# Mutating a helical minibinder against a Brassica GRF-type zinc finger protein

A tyrosine on the target's first helix stood out in the binding site, surrounded by polar and nonpolar side chains from both helices of a 92-residue minibinder. The target was a zinc finger GRF-type domain-containing protein from Brassica, possibly only one domain of it. All structures and binding outcomes here were computed, not measured.

Target sequence: MDPTEERSHSKKQKDYVNMLSYTCDSEYGIPRRCACGGRIIDEVRVKQEYDTQPGKRFFTCANHEIESLTKRLEEAEQLLNLIPSLKNQIETLEAQASGLTRQVDRLTAEVYNLTVQVADLEKLCFE

Starting binder: HRRLRVLRQAASAADKFIVSMANIAQLQREIAEYEAKIARAQREGSGEALRRIPQLSRWRASDQRFLQLFSVAAQRNAQRIRRLQAELRRLQ

Folding the sequences together gives this model.
């Protein structure tokens, strides 16, 4: 087992858990930093590199809040039409995983049957 | 303003939705990479290559579970966005 691959996979899993917690949180009254607290694309990128510029996150509370919020909503709107396609893809992946499970079960039974046949033949060869 | 509060709520749901979709895209890419590695190991057929398949399959299954969870989160936040957009139109 490659320790480098294992560490990379573990890091990704921790990141997914954190991001999933955020996306599943229904609390939108969370105290925000100038309504920019939900700048998720920027926060995801900064989170990977760690934020070293905290003052920049707090400087835009002015008359641009409505513009910022509207832009964020418009970005999401472009992605909304992808949901039906995503649902179909997940169903396909589940069907493929089920098919693989059935194939492994069949091969496991076949190997067992061959193992018994070999054992029987070995008995016949030994006196 | 009530309209501004609804817009803030919609933007928050939008941010969560976008994060969901970004993680879904990354998971799709990772799943495809694991599938390619598994197929390559099957074609190679060496003992070392074949011994990697169970671990790669477990990692693929883990990513597939996250994909399902992010899809649920994306669908929930999409519903919130649609409801809040309708409320914004009503408050016009």
């Amino acid at each position: 087992m490659d320790p480098t691959e294992e560490r990379s996979h573990s890091k990704k899993q921790k990141d997914y858990v954190n991001m999933l917690s955020y996306t599943c949180d229904s609390e939108y009254g969370i105290p925000r930093r100038c309504a920019c607290g939900g700048r998720i694309i920027d926060e995801v990128r900064v989170k990977q590199e760690y934020d070293t510029q905290p003052g920049k996150r707090f400087f835009t509370c002015a008359n641009h809040e409505i513009e910022s919020l509207t832009k964020r909503l418009e970005e999401a709107e472009q992605l909304l039409n992808l949901i039906p396609s995503l649902k179909n893809q997940i169903e396909t992946l589940e069907a493929q995983a089920s098919g693989l499970t059935r194939q492994v079960d069949r091969l496991t039974a076949e190997v067992y049957n061959l193992t018994v046949q070999v054992a029987d033949l070995e008995k016949l060869c030994f006196e | 303003h009530r309209r501004l509060r609804v817009l803030r709520q919609a933007a928050s749901a939008a941010d969560k939705f976008i994060v969901s979709m970004a993680n879904i895209a990354q998971l799709q890419r990772e799943i495809a990479e694991y599938e390619a590695k598994i197929a390559r190991a099957q074609r190679e057929g060496s003992g070392e290559a074949l011994r990697r398949i169970p671990q790669l399959s477990r990692w693929r299954a883990s990513d597939q579970r996250f994909l399902q969870l992010f899809s649920v989160a994306a669908q929930r936040n999409a519903q919130r966005i649609r409801r809040l957009q309708a409320e914004l139109r009503r408050l016009q």

Mutated residues always belong to the binder, and their contact partners to the target.

## 1. L7V, Q64H and F70L

Binder Leu7 lay against target Ile66 and Leu69, Gln64 hydrogen-bonded to the Leu93 backbone, and Phe70 covered Tyr16, Met19 and Leu20. The mutations were predicted to diminish binding and were dropped. Val7 kept its partners, but His64 lost the hydrogen bond and Leu70 reached only Leu20, suggesting that leucine was too small for this patch.

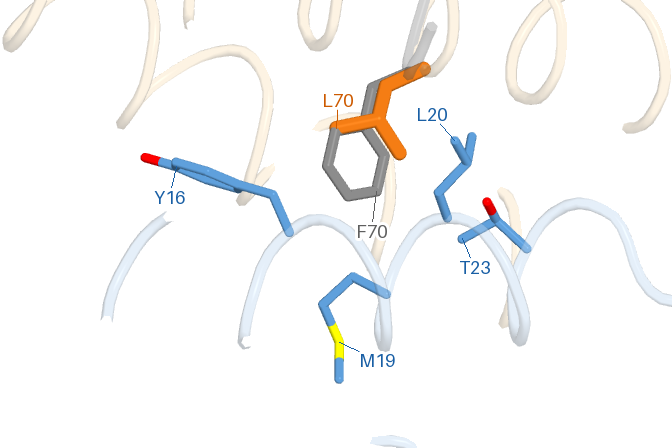
F70L near target Tyr16, Met19 and Leu20, with the old side chain gray, the new one orange and target residues blue. The close-ups each come from a single predicted structure, whose polar contacts are dashed; only those that persist from model to model count as bonds in the text.

## 2. Q9R, Q68R and Q85M

Binder Gln9 touched Tyr28, while Gln68 and Gln85 hydrogen-bonded to Glu94 and Glu77, respectively. The set was predicted to be harmless but offered no gain, so the starting design remained. Arg9 found no stable partner, Arg68 formed a salt bridge with Glu94, and Met85 moved to Leu73. Gains and losses may have cancelled.

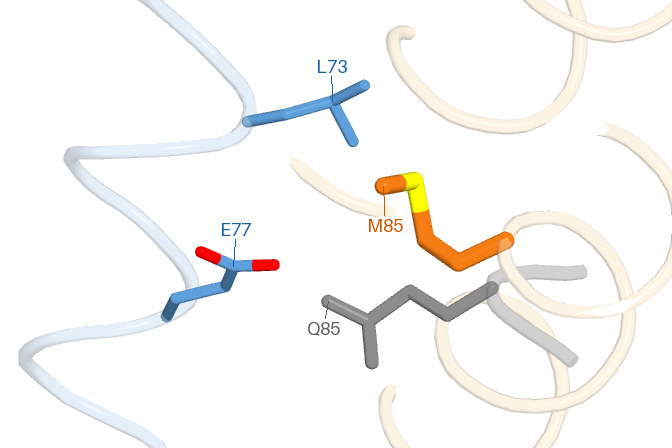
Q85M beside target Leu73 and Glu77.

## 3. R8N, K37Y and F66D

Binder Arg8 and Lys37 formed salt bridges with Glu65 and Glu5, and Phe66 rested on Gln13, Tyr16 and Val17. Replacing them was predicted to be very harmful, and the design was discarded. The binder could no longer be placed reliably. Removing both positive charges while pressing a carboxylate onto a largely nonpolar patch was a plausible cause.

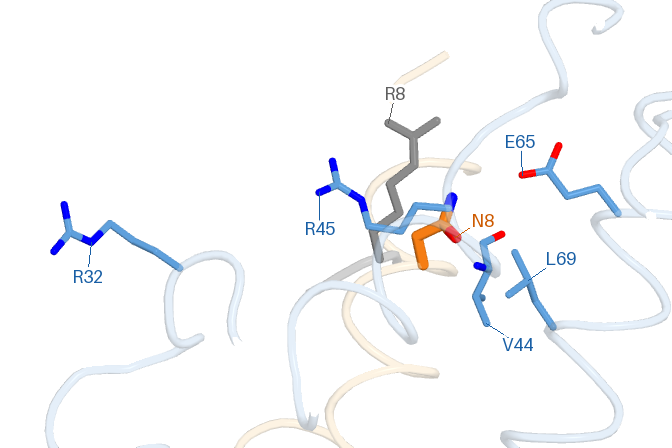
R8N with target Arg32, Arg45, Glu65 and Leu69.

## 4. N23W, F70V and Q85I

Binder Asn23 and Phe70 shared target Tyr16 and Met19, while Gln85 bonded to Glu77. These mutations were predicted to diminish binding sharply and were rejected. No dependable arrangement emerged, but tryptophan may have crowded a patch that valine was too short to cover.

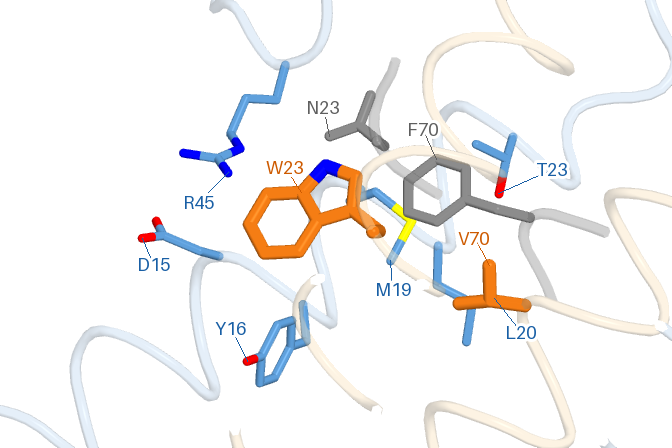
N23W and F70V around target Tyr16, Met19 and Leu20.

## 5. R8K, K16S and Q26R

Binder Arg8 paired with Glu65, and Gln26 hydrogen-bonded to Tyr16. Binder Lys16 ran along Tyr22 and Thr23 to bond with the backbone of Asp25 and Glu27. The combination was predicted to be harmful and was set aside. Lys8 preserved the salt bridge, but Arg26 lost its hydrogen bond. Ser16 bonded to Ser26 instead, probably lacking the reach to hold the target loop as lysine had.

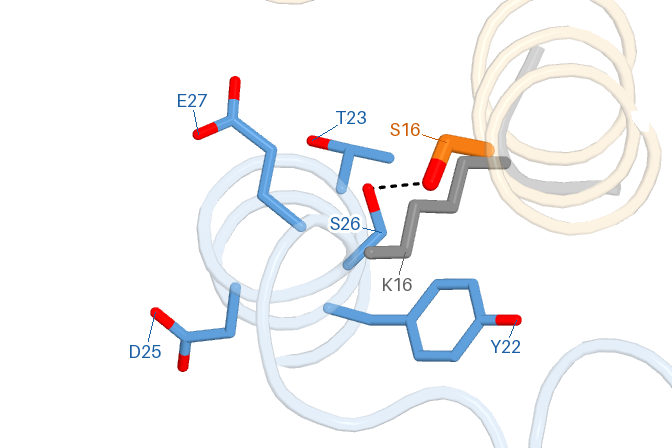
K16S beside target Tyr22, Thr23, Asp25, Ser26 and Glu27.

## 6. R8H, M21R and L67M

Binder Arg8 engaged Glu65, Met21 touched Leu79 and Leu82, and Leu67 met Ile90. Binding was predicted to diminish, leaving the starting design in place. The binder shifted: His8 exchanged the salt bridge for contact with Leu69, Met67 moved to Leu93, and Arg21 only grazed the target leucines, which probably disfavored its charge.

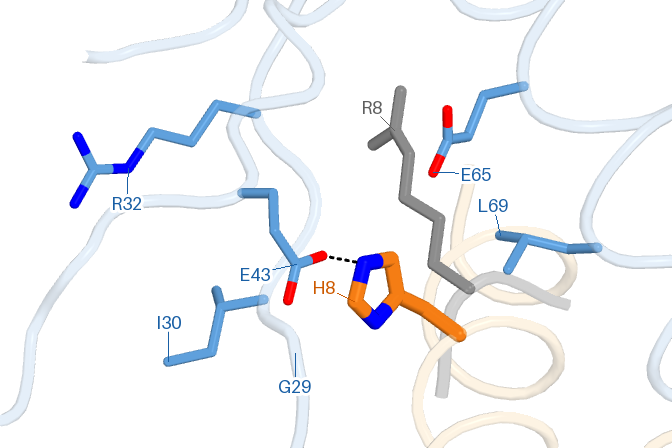
R8H near target Glu43, Glu65 and Leu69.

## 7. Q9R and F17L

Binder Gln9 touched Tyr28, and Phe17 sat among Ala76, Leu79, Leu80 and Ile83. The pair was predicted to boost binding, giving a new best design so far. Arg9 kept Tyr28 and added a salt bridge to Glu27, while Leu17 retained Leu79 and Leu80. Either charge pairing or an easier fit could have contributed, although Arg9 had found no partner in design 2.

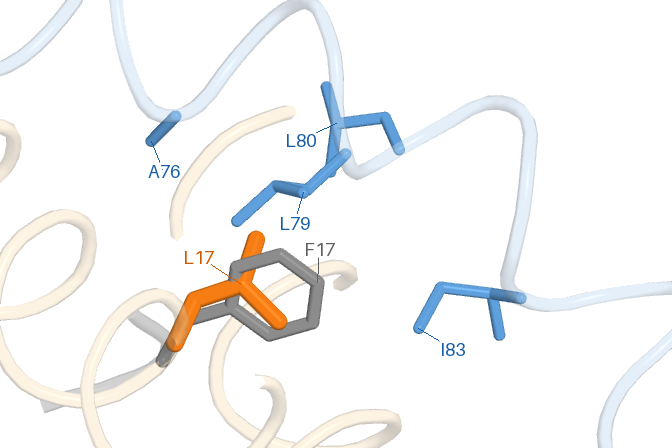
F17L against target Ala76, Leu79, Leu80 and Ile83.

## 8. S20A, Q64L and F66L

Binder Ser20 skimmed Thr23, Gln64 touched Leu93, and Phe66 lay across Gln13, Tyr16 and Val17. The mutations were predicted to be helpful, and all were carried forward. Ala20 settled against Thr23, Leu64 contacted Leu93 and Glu94, and Leu66 retained Tyr16. Contacts also appeared with target Gln103 and Leu107. Closer nonpolar packing was a likely reason, though no mutation was tested alone.

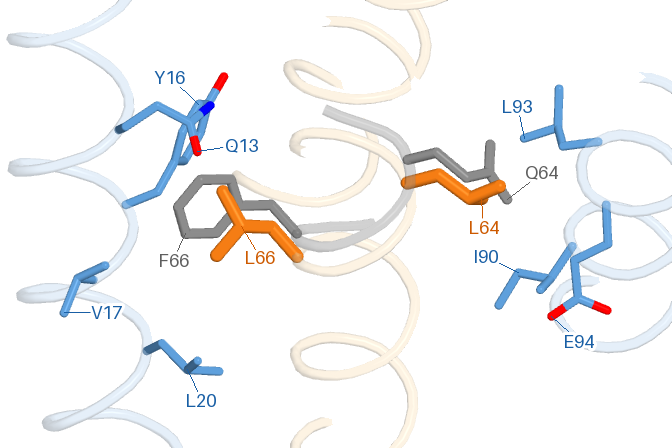
F66L and Q64L with target Gln13, Tyr16, Val17, Leu93 and Glu94.

## 9. I18K, L27Q and A78L

Binder Ile18 contacted Glu75, Ala76 and Leu79, Leu27 leaned on Tyr16, and Ala78 scarcely reached Leu80 and Ile83. This set was predicted to diminish binding greatly and was dropped. Lys18 gained a salt bridge to Glu75, Gln27 stayed on Tyr16, and Leu78 reached both neighbors. However, binder Val19 lost target Met19, and binder Asn23 lost Tyr16. Burying polar groups may have cost more than the new contacts repaid.

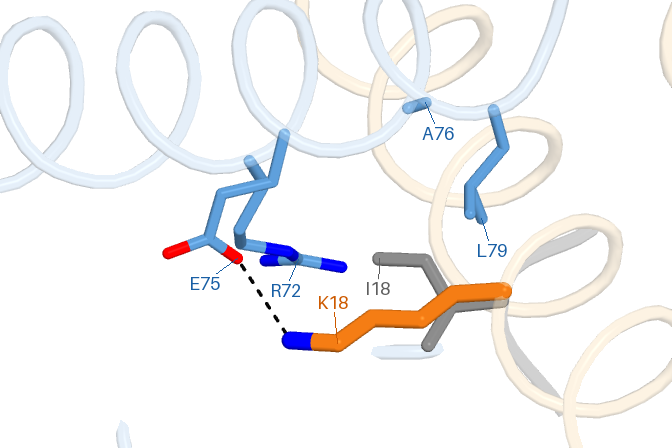
I18K among target Arg72, Glu75, Ala76 and Leu79.

## 10. A20S, R82Y and Q85L

Binder Ala20 sat on Thr23, Arg82 brushed Leu80, and Gln85 hydrogen-bonded to Glu77. Predicted to be very harmful, the mutations were not kept. Tyr82 packed against Leu80, but Ser20 and Leu85 made only marginal contact. Looser packing at Thr23 and the missing Glu77 bond may both have mattered, although design 2 had tolerated losing that bond.

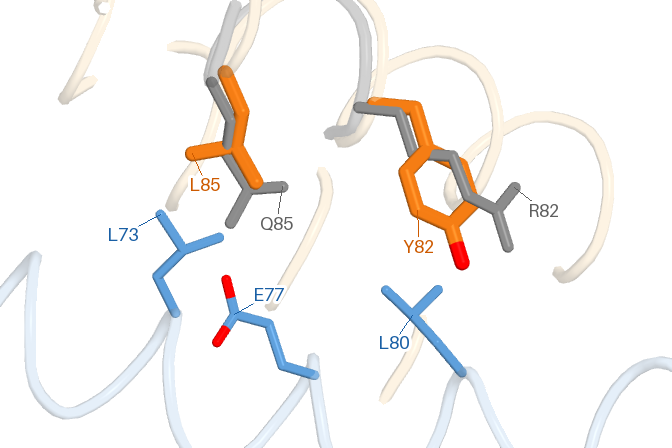
Q85L and R82Y near target Leu73, Glu77 and Leu80.

## 11. M21I, E30Y and P54V

Binder Met21 spanned Leu79, Leu82 and Leu86, Glu30 paired with Lys12 and hydrogen-bonded to Tyr16, and Pro54 touched Val104. The changes were predicted to diminish binding, so design 8 remained the best design so far. Ile21 reached only Leu79, Tyr30 lay against Lys12 without either polar bond, and Val54 hardly met Val104. Each loss could have contributed.

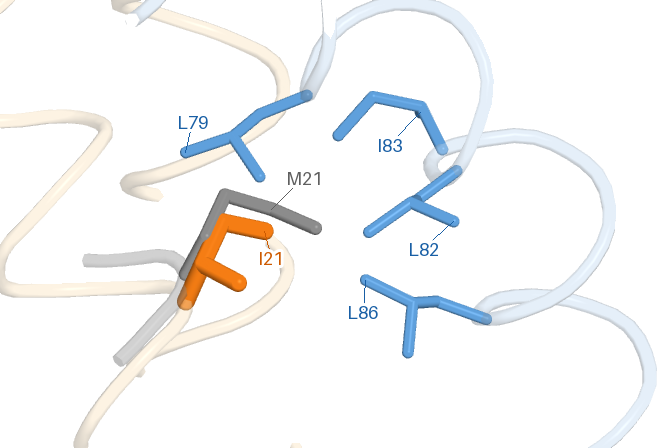
M21I facing target Leu79, Leu82, Ile83 and Leu86.

## 12. A14G, W59H and D63N

Binder Ala14 touched Leu73, Trp59 lay over Glu5, Glu6 and His9, and Asp63 hydrogen-bonded to Gln13. Together the mutations were predicted to boost binding, and this became the best design so far. His59 kept the packing partners and added hydrogen bonds to both glutamates, Asn63 retained its bond, and Gly14 merely grazed Ala76. A smaller polar ring plausibly suited this acidic patch, though its effect was not isolated.

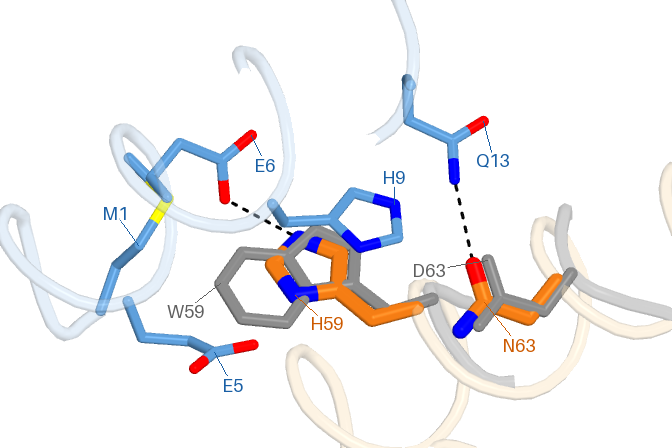
W59H and D63N beside target Glu5, Glu6, His9 and Gln13.

## 13. E30H, Q42P and L69R

Binder Glu30 linked Lys12 and Tyr16, Gln42 hydrogen-bonded to Gln103, and Leu69 rested on Leu20. The replacements were predicted to be harmful and were rejected. None held a lasting target contact. Histidine lacked the negative charge to pair with Lys12, arginine probably suited Leu20 poorly, and proline may have distorted the helix.

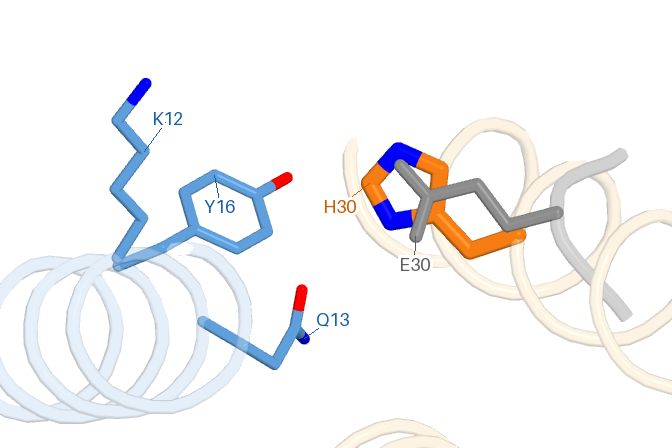
E30H near target Lys12, Gln13 and Tyr16.

## 14. L7N and K16Y

Binder Leu7 touched Ile66 and Leu69, while Lys16 bonded to the backbone of Asp25 and Glu27. The pair was predicted to diminish binding and was dropped. Asn7 largely withdrew from its hydrophobic partners. The new tyrosine lay along Tyr22 and Thr23 and bonded to Asp25, but not Glu27. Either loss could explain the result.

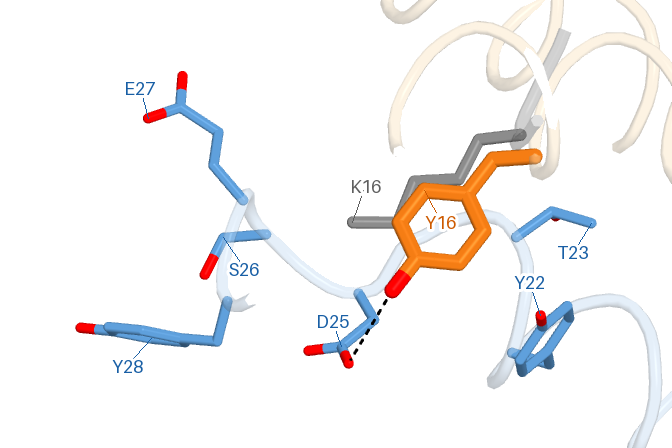
K16Y with target Tyr22, Thr23, Asp25 and Glu27.

## 15. M21W, L27K and R58M

Binder Met21 covered Leu79, Leu82 and Leu86, Leu27 touched Tyr16, and Arg58 formed a salt bridge with Glu6. The set was predicted to be harmful and was not adopted. Trp21 additionally reached Ile83, but Lys27 and Met58 had no stable partners. The binder shifted, bringing its Arg8 near target Arg45, where repulsion may have added to the cost.

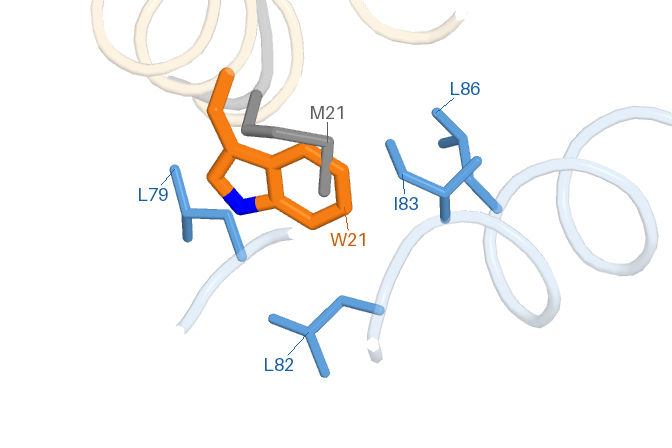
M21W against target Leu79, Leu82, Ile83 and Leu86.

## 16. A10M and F70L

Binder Ala10 touched Leu73, and Phe70 covered Tyr16, Met19 and Leu20. Binding was predicted to diminish, and neither mutation was kept. Met10 stayed on Leu73, while binder Leu7 and Arg8 lost contact with target Leu69. As in design 1, Leu70 reached only Leu20, again suggesting a need for the aromatic ring.

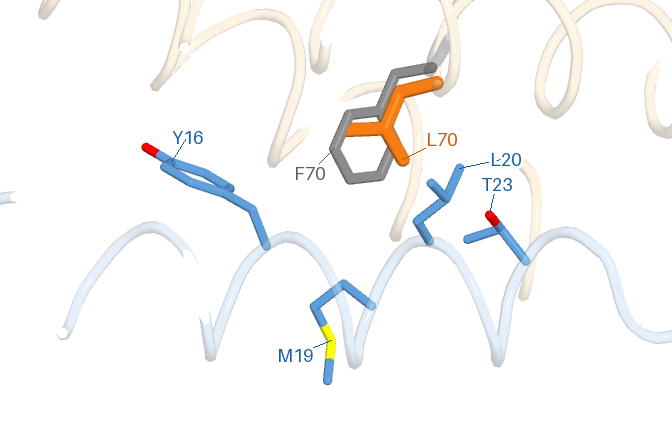
F70L beside target Tyr16, Met19, Leu20 and Thr23.

## What the predictions favored

Design 12 was the best overall and was predicted to bind far better than the start. It carried Q9R, A14G, F17L, S20A, W59H, D63N, Q64L and F66L.

Final binder: HRRLRVLRRAASAGDKLIVAMANIAQLQREIAEYEAKIARAQREGSGEALRRIPQLSRHRASNLRLLQLFSVAAQRNAQRIRRLQAELRRLQ

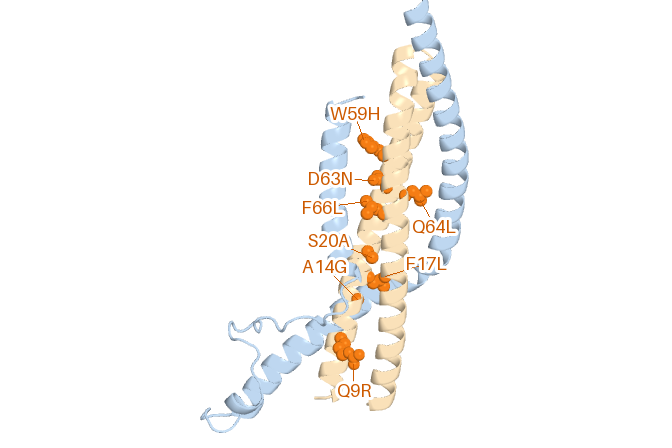
The final complex, with the target pale blue, the binder pale orange and side chains differing from the start as orange spheres.

Because mutations came in groups, preferences at single positions remained inferences. The predictions favored a nonpolar center, with binder Phe70, Leu27 and Leu66 around target Tyr16 and a small Ala20 against Thr23. Along the target's leucine-rich helix, they favored aliphatic side chains at binder positions 7, 17, 18 and 64, and a flexible methionine at 21.

Around this center they favored matched polar groups: binder Arg8 with Glu65, Lys16 with the loop backbone, Glu30 with Lys12 and Tyr16, Arg58 and His59 with the acidic amino-terminal region, and Gln85 with Glu77. They argued against placing charged or polar side chains on hydrophobic patches, shrinking binder Phe70, adding bulky rings at binder positions 21 or 23, and trading the polar bonds at positions 16 and 30 for other contacts.